The target is the acetyl-CoA carboxylase biotin carboxyl carrier protein subunit from Bacteroidota: MKEDLFSLEVDSNQVFSFGTEDLKNLDLVSTPEGDYHIIHDSKSIEVRIIKSDLNNKTYTIEMDGVEHTVRIKGKLDLLIDKMGLSKIDVQEVQYIHAPMPGLILDLMVKEGQEVNENDALLILEAMKMENVIKSPRKGIIRSIPVEKGEAIDKSTLLIEFEK

The starting design is an 89-residue minibinder: NKARELYLELFDELKNSPDKYLRRKRKKYYKKFKKAKSPEEAFEVVKELVREIKEYQQSPEYAEYMEKYQAKIDILLAAFAAPPGIINN

The two are predicted to dock like this:
């Protein structure tokens, strides 16, 4: 009995668990615009993905006019949590590169600005979704060699931290 | 013991991962894990492996991997909305 288990942390305080079986019975219809309608108990619920942070698996969705922030944890993430290693320090990050090609929709920080871990840095539109690029560390922004409105390729340097 | 079971489950998850990077890291660290001579040494091997996994999760290569799972991510995001009693109650 091997079933993938996913944990969704909604709005930083509610946790829901789903298995593969829960997903099989989902009556889901996509729209031409890329939004989704869910049919449940004869009701239609509209879901729109507003922002995505693929590196941190954090998403902002709108559901019937209400925004929710969702963090998805798969089995690997849950195992790391159970080991007590979720907060293990990574090596100091000096550079943030674009995870995919896209368009810079917004720059939320400036050169010289001090940021904390998980502060939003910029928004990249890719795969028809807004992807929020968040800081992996506390630090000071040394340079931002991209501009709002710029189309960029995967691995383009976005942000350099001061040492 | 319970810690060792978790470590072995982690290695198993990495072994079966569709992500080549994770399978390669499993190979490297499992060899070190099998050679560990104490629970403390085994923990340090696993801790370093987890550090590398977390560093990878911040990389462009990881984002490219996540692109392959976009449809599953969309379904998962929609799924919590489907039982309105969970979210709306």
């Amino acid at each position: 009995m091997k079933e993938d288990l996913f944990s969704l942390e909604v709005d930083s305080n509610q946790v829901f668990s789903f298995g593969t079986e829960d997903l099989k019975n989902l009556d889901l219809v996509s729209t031409p615009e890329g939004d989704y309608h869910i049919i449940h108990d004869s009701k239609s619920i509209e879901v729109r993905i507003i922002k995505s942070d693929l590196n941190n698996k954090t998403y902002t969705i709108e559901m019937d006019g209400v925004e929710h922030t969702v963090r998805i944890k798969g089995k690997l993430d849950l195992l790391i949590d159970k080991m007590g290693l979720s907060k293990i320090d990574v090596q100091e990050v000096q550079y943030i590169h674009a995870p995919m090609p896209g368009l810079i929709l917004d720059l939320m920080v400036k050169e010289g600005q001090e940021v904390n871990e998980n502060d939003a840095l910029l928004i990249l539109e890719a795969m028809k979704m807004e992807n929020v690029i968040k800081s992996p560390r506390k630090g000071i922004i040394r340079s931002i060699p991209v501009e709002k409105g710029e189309a960029i390729d995967k691995s383009t340097l976005l942000i350099e931290f001061e040492k | 013991n319970k810690a060792r079971e978790l470590y072995l489950e982690l290695f198993d998850e990495l072994k079966n991962s569709p992500d080549k990077y994770l399978r390669r890291k499993r190979k490297k660290y499992y060899k070190k894990f099998k050679k560990a001579k104490s629970p403390e040494e085994a923990f340090e091997v696993v801790k370093e492996l987890v550090r590398e996994i977390k560093e990878y999760q911040q990389s462009p290569e990881y984002a490219e991997y996540m692109e392959k799972y976009q449809a599953k991510i969309d379904i998962l995001l929609a799924a919590f909305a489907a039982p309105p009693g969970i979210i709306n109650n």

The site has two main parts. A target helix and loop present Leu76, Leu79, Ile80, Met83, Leu85 and Ile88 to binder helices 1 and 3. The target's strands offer binder helix 4 a largely hydrophobic surface that includes Phe18, Leu28, Tyr36, Ile38, Tyr59 and Val70. All structures and outcomes here come from computational modelling of the interface, not from measurement.

Against the starting design, the first incumbent, the mutations P60I and I75L are predicted to leave binding about the same. Binder position 60 has no persistent target contact as either residue. Position 75 trades target Leu23 for Leu28, plausibly an even exchange of aliphatic contacts. Neither mutation is kept.

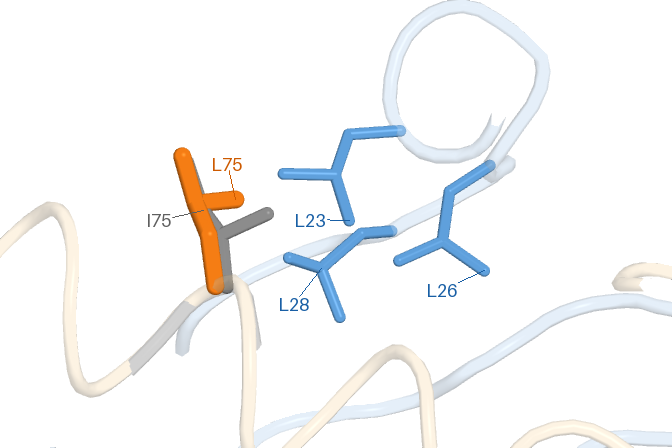
I75L is shown with the old side chain in gray, the new in orange, and target Leu23, Leu26 and Leu28 in blue. Each close-up shows one of several predicted models, with close polar atoms joined by dashes; the text follows the consensus of the predictions, so the two can differ.

Variant R51V gives near parity in predicted affinity. Binder Arg51 lies against target Ile88 and hydrogen-bonds to the Asp89 backbone, whereas valine only grazes Ile88. The arginine's contacts therefore seem to add little net benefit. The incumbent stays.

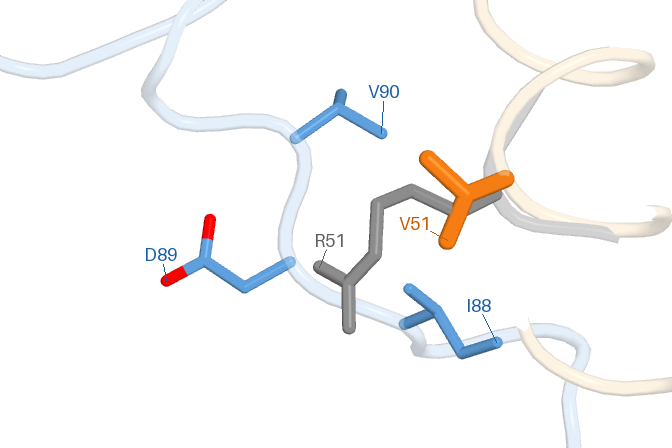
R51V is shown with target Ile88, Asp89 and Val90.

With I86W, the binder is expected to grip the target about as well as before. Binder Ile86 rests on target Phe16, while tryptophan merely brushes Leu26. The contacts do not explain why this loss of packing is tolerated. Ile86 is retained.

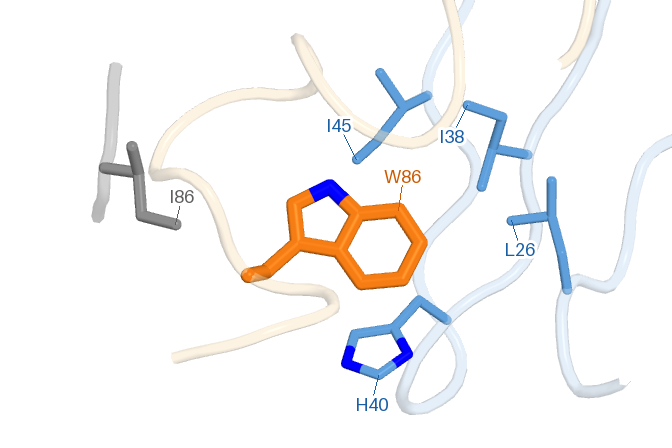
I86W is shown with target Leu26, Ile38, His40 and Ile45, the old binder overlaid on the new pose.

For E13Q, V50W and I75Y, computed binding goes down. Binder Gln13 and Tyr75 add hydrogen bonds to the target backbone at Leu76 and Leu23, respectively, and Trp50 exchanges target Ile88 for Asp89. However, binder Lys54, Gln57 and Lys72 lose polar links to target Ser86, Asp77 and Asp4. Added bulk may disturb these pairings, and the variant is dropped.

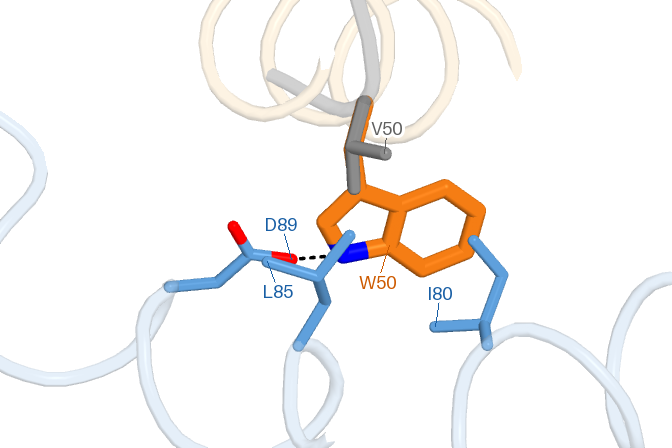
V50W is overlaid beside target Ile80, Leu85 and Asp89.

Against the incumbent, L22I, K72W and A82S are predicted to make a poorer binder. Binder Lys72 forms a salt bridge with target Asp4 and touches Phe6, but Trp72 finds no stable partner, and neither does Ile22. Binder Ser82 gains target Met63. The missing salt bridge may contribute, though its effect is not isolated. All three mutations are discarded.

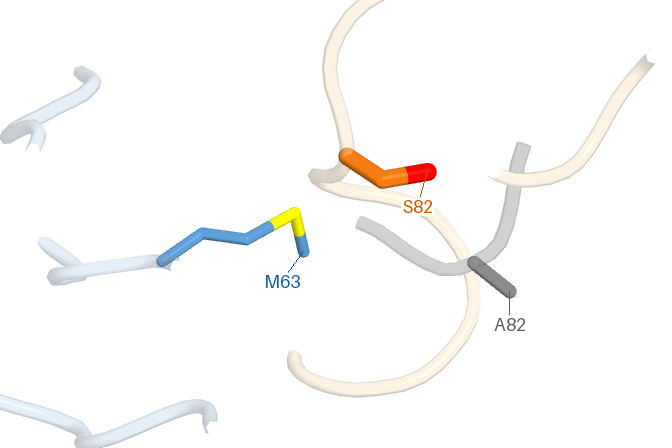
A82S is overlaid beside target Met63.

Variant A79I with F80Y brings a gain in predicted affinity and becomes the incumbent. The binder changes pose. Whereas its Ala79 touches target Phe18, Ile79 sits among Leu28, Tyr36, Ile38 and Val47, a patch suited to a branched hydrophobic side chain. The binder's ring at 80 keeps target Phe18 but leaves Leu8, Val10, Ile61 and Val70 for Asp22, Leu23 and Leu26, a more polar setting that may suit a hydroxyl. Binder Asp74 switches its hydrogen bond from target Tyr36 to Tyr59. The credit belongs to the two mutations jointly.

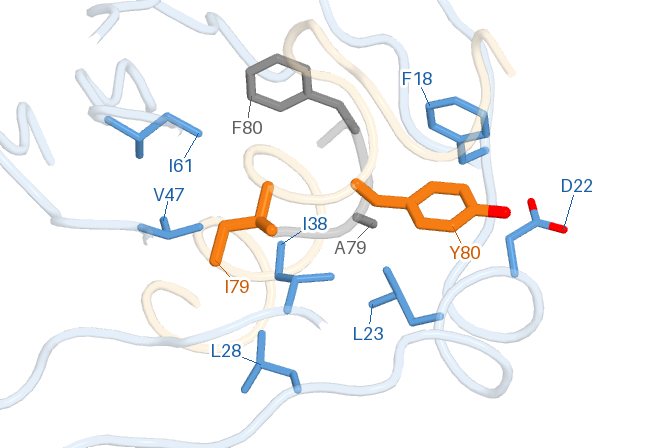
F80Y and A79I are shown with target Phe18, Asp22, Leu23, Leu28, Ile38, Val47 and Ile61.

With Q58V and L76Y, the modelled grip is weaker. Both positions keep the target partners they have in the incumbent, Pro136 for binder residue 58 and Leu23 and Leu28 for residue 76. Nearby, binder Ile75 and Ala82 lose target Tyr59 and His68, perhaps because the larger ring nudges helix 4. The incumbent stands.

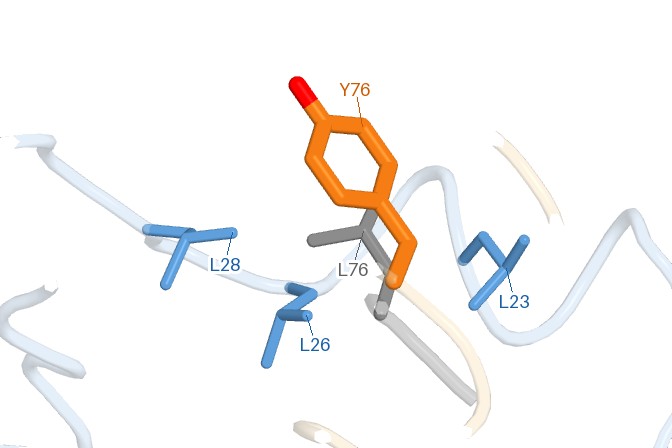
L76Y is shown with target Leu23, Leu26 and Leu28.

For E55I and A78L, predicted binding falls. Binder Ile55 keeps target Val90 but gives up the glutamate's contact and backbone hydrogen bond with Gln91. Binder Leu78 reaches target Tyr59 as well as Val70, yet its neighbours Ile75, Tyr80 and Ala82 lose packing, which suggests crowding. The pair is not kept.

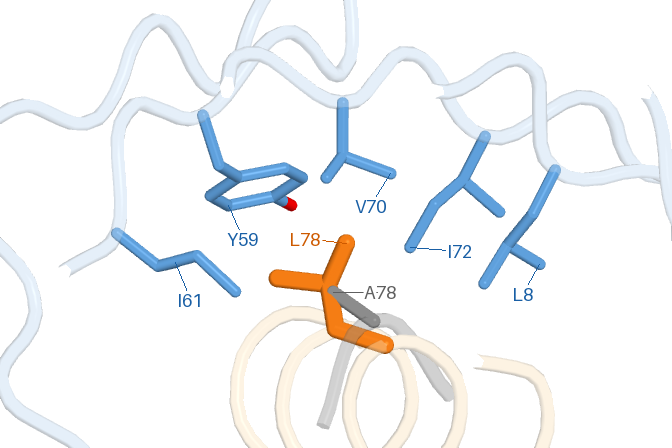
A78L is shown with target Leu8, Tyr59, Ile61, Val70 and Ile72.

Against the incumbent, P83F is predicted to make a better binder. Pro83, in the binder loop after helix 4, touches target Val10 and His68 and hydrogen-bonds to His68 through its backbone. Phenylalanine instead meets target Ile38, His40, Ile45 and Met63. Covering this mostly nonpolar patch apparently outweighs the lost contacts, and P83F is carried forward.

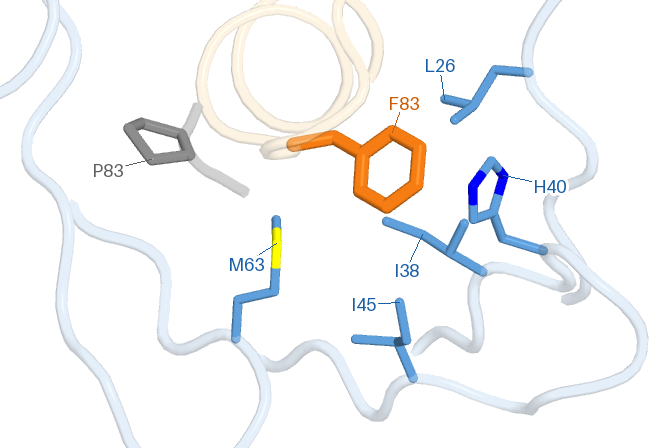
P83F is overlaid beside target Leu26, Ile38, His40, Ile45 and Met63.

The variant combining F43W, D74E and I79H shows a large loss of predicted affinity. Binder residue 43 stays on target Leu85, but the pose changes. Binder His79 leaves the isoleucine's hydrophobic patch for target Phe18, Asp22 and Leu23, and binder Glu74 hydrogen-bonds to target Tyr36 in place of Tyr59. A polar ring at 79, a longer acid at 74, or both may unseat helix 4. The variant is rejected.

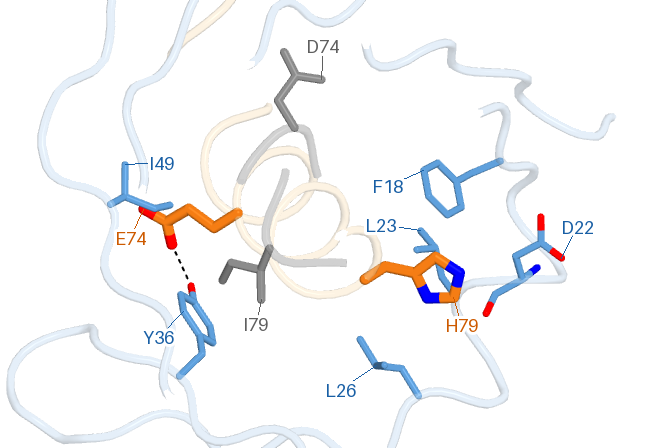
I79H and D74E are overlaid beside target Phe18, Asp22, Leu23, Leu26, Tyr36 and Ile49.

With K28E, E55I and F83H, the binder is expected to hold the target more tightly. Binder residue 28 has no lasting target contact before or after, and residue 55 stays on target Val90. Binder His83 keeps a ring against target Ile38 and Met63, exchanging His40 and Ile45 for Leu26. Elsewhere, binder Tyr62 gains a hydrogen bond to target Lys57. The contacts single out no cause, and all three mutations enter the incumbent.

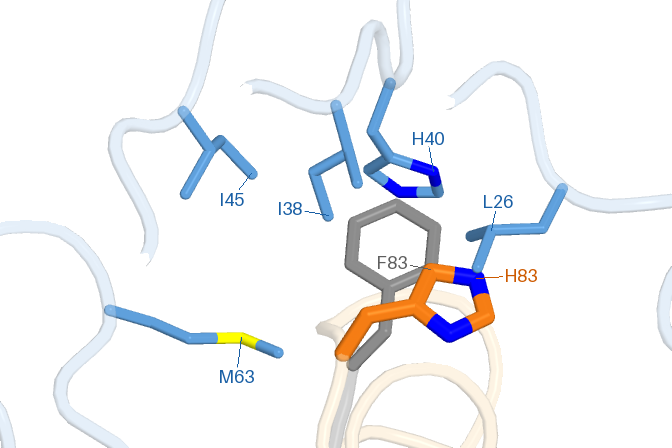
F83H is shown with target Leu26, Ile38, His40, Ile45 and Met63.

For A78L and H83M, computed binding drops sharply. The binder moves, its residue 78 losing target Val70 and its residue 83 losing Leu26, Ile38 and Met63. Neither new side chain settles on the target. Leucine may not fit where alanine sits, although removing the ring at 83 could also matter. The incumbent remains.

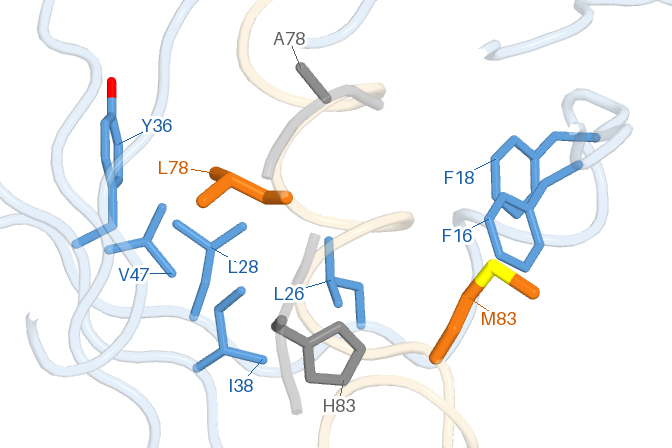
A78L and H83M are overlaid with target residues including Phe18, Leu26, Leu28 and Ile38.

Against the incumbent, I75L with A78L is predicted to leave a far poorer binder. In an altered pose, binder Leu78 leaves target Val70 for Leu28, Tyr36, Ile38 and Val47, largely the patch that binder Ile79 occupies in the incumbent. Binder residue 75 loses target Tyr36, Ile49 and Tyr59, and binder Asp74 loses its hydrogen bond to Tyr59. Bulk at 78 is again a plausible cause, and both mutations are dropped.

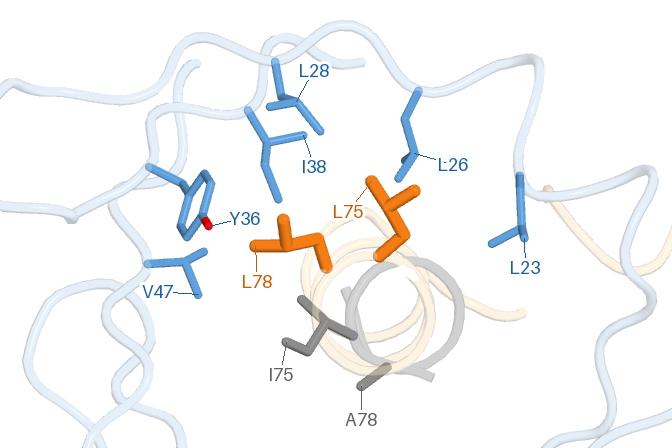
A78L and I75L are overlaid beside target Leu23, Leu26, Leu28, Tyr36, Ile38 and Val47.

The variant with E9I, M66A and A78F gives a steep loss of predicted affinity. Binder residue 9 stays on target Leu79, while Ala66 forfeits the methionine's contacts with target Leu54 and Lys57. The binder repositions, placing Phe78 on the target patch around Tyr36, away from Val70. Crowding and lost packing may both contribute, and the incumbent is unchanged.

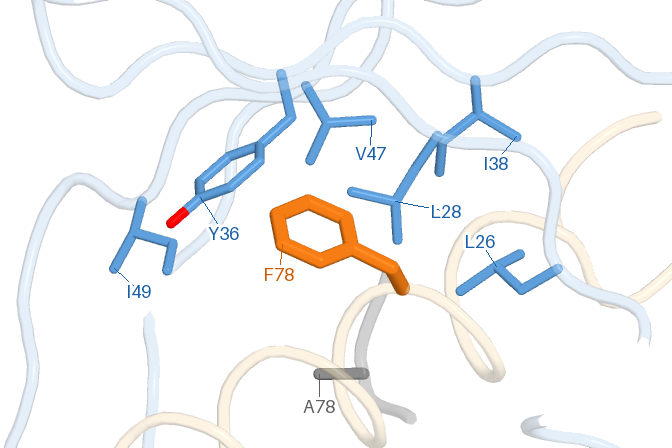
A78F is overlaid beside target Leu26, Leu28, Tyr36, Ile38, Val47 and Ile49.

With E13Y and I79A, the modelled grip is much weaker. Binder Tyr13 keeps target Lys75 and Leu76 and removes a negative charge near target Asp4, which would ordinarily help. But the pose changes, and binder Ala79 returns to target Phe18, giving up Leu28, Tyr36, Val47 and Met63. This is consistent with Ile79 anchoring helix 4. Neither mutation is kept.

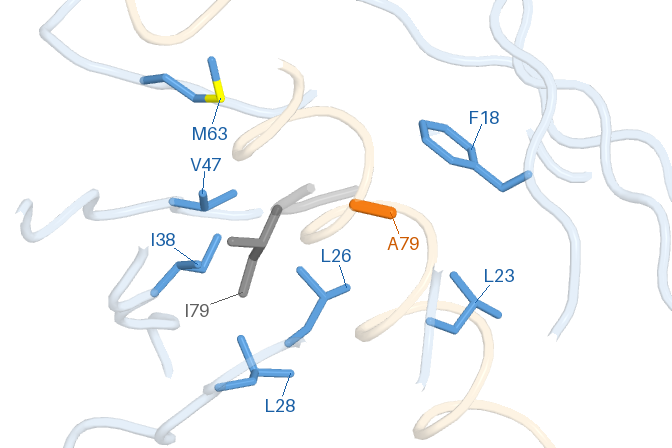
I79A is shown with target Phe18, Leu23, Leu26, Leu28, Ile38, Val47 and Met63.

The best design overall carries K28E, E55I, A79I, F80Y and P83H. Its interface is modelled with confidence, and it is predicted to bind far better than the start. Its sequence is: NKARELYLELFDELKNSPDKYLRRKRKEYYKKFKKAKSPEEAFEVVKELVREIKIYQQSPEYAEYMEKYQAKIDILLAIYAAHPGIINN

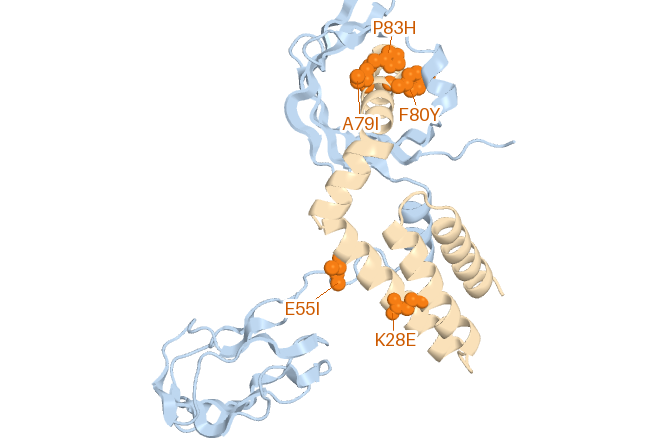
The final complex is shown with the target in pale blue, the binder in pale orange, and side chains that differ from the start as orange spheres.

The predictions favor a binder that covers both parts of the site. Binder Leu6, Leu10, Leu14, Phe43, Val50 and Ile53 supply nonpolar contacts to the target's helix and loop, while binder Lys54, Gln57 and Tyr62 add hydrogen bonds nearby. Over the target's strands, the favored binder has a branched hydrophobic residue at 79 against target Leu28, Tyr36 and Val47, tyrosine at 80 beside target Phe18 and Asp22, and a small alanine at 78 against target Val70. It also keeps Asp74 hydrogen-bonded to target Tyr59, aliphatic side chains at 75 and 76, and a phenylalanine or histidine ring at 83 over target Ile38 and Met63.

Only P83F is isolated as a gain, so the other preferences are inferred from combined mutations and modelled contacts. Within that limit, the predictions argue most strongly against enlarging binder position 78 and against a small or polar residue at 79.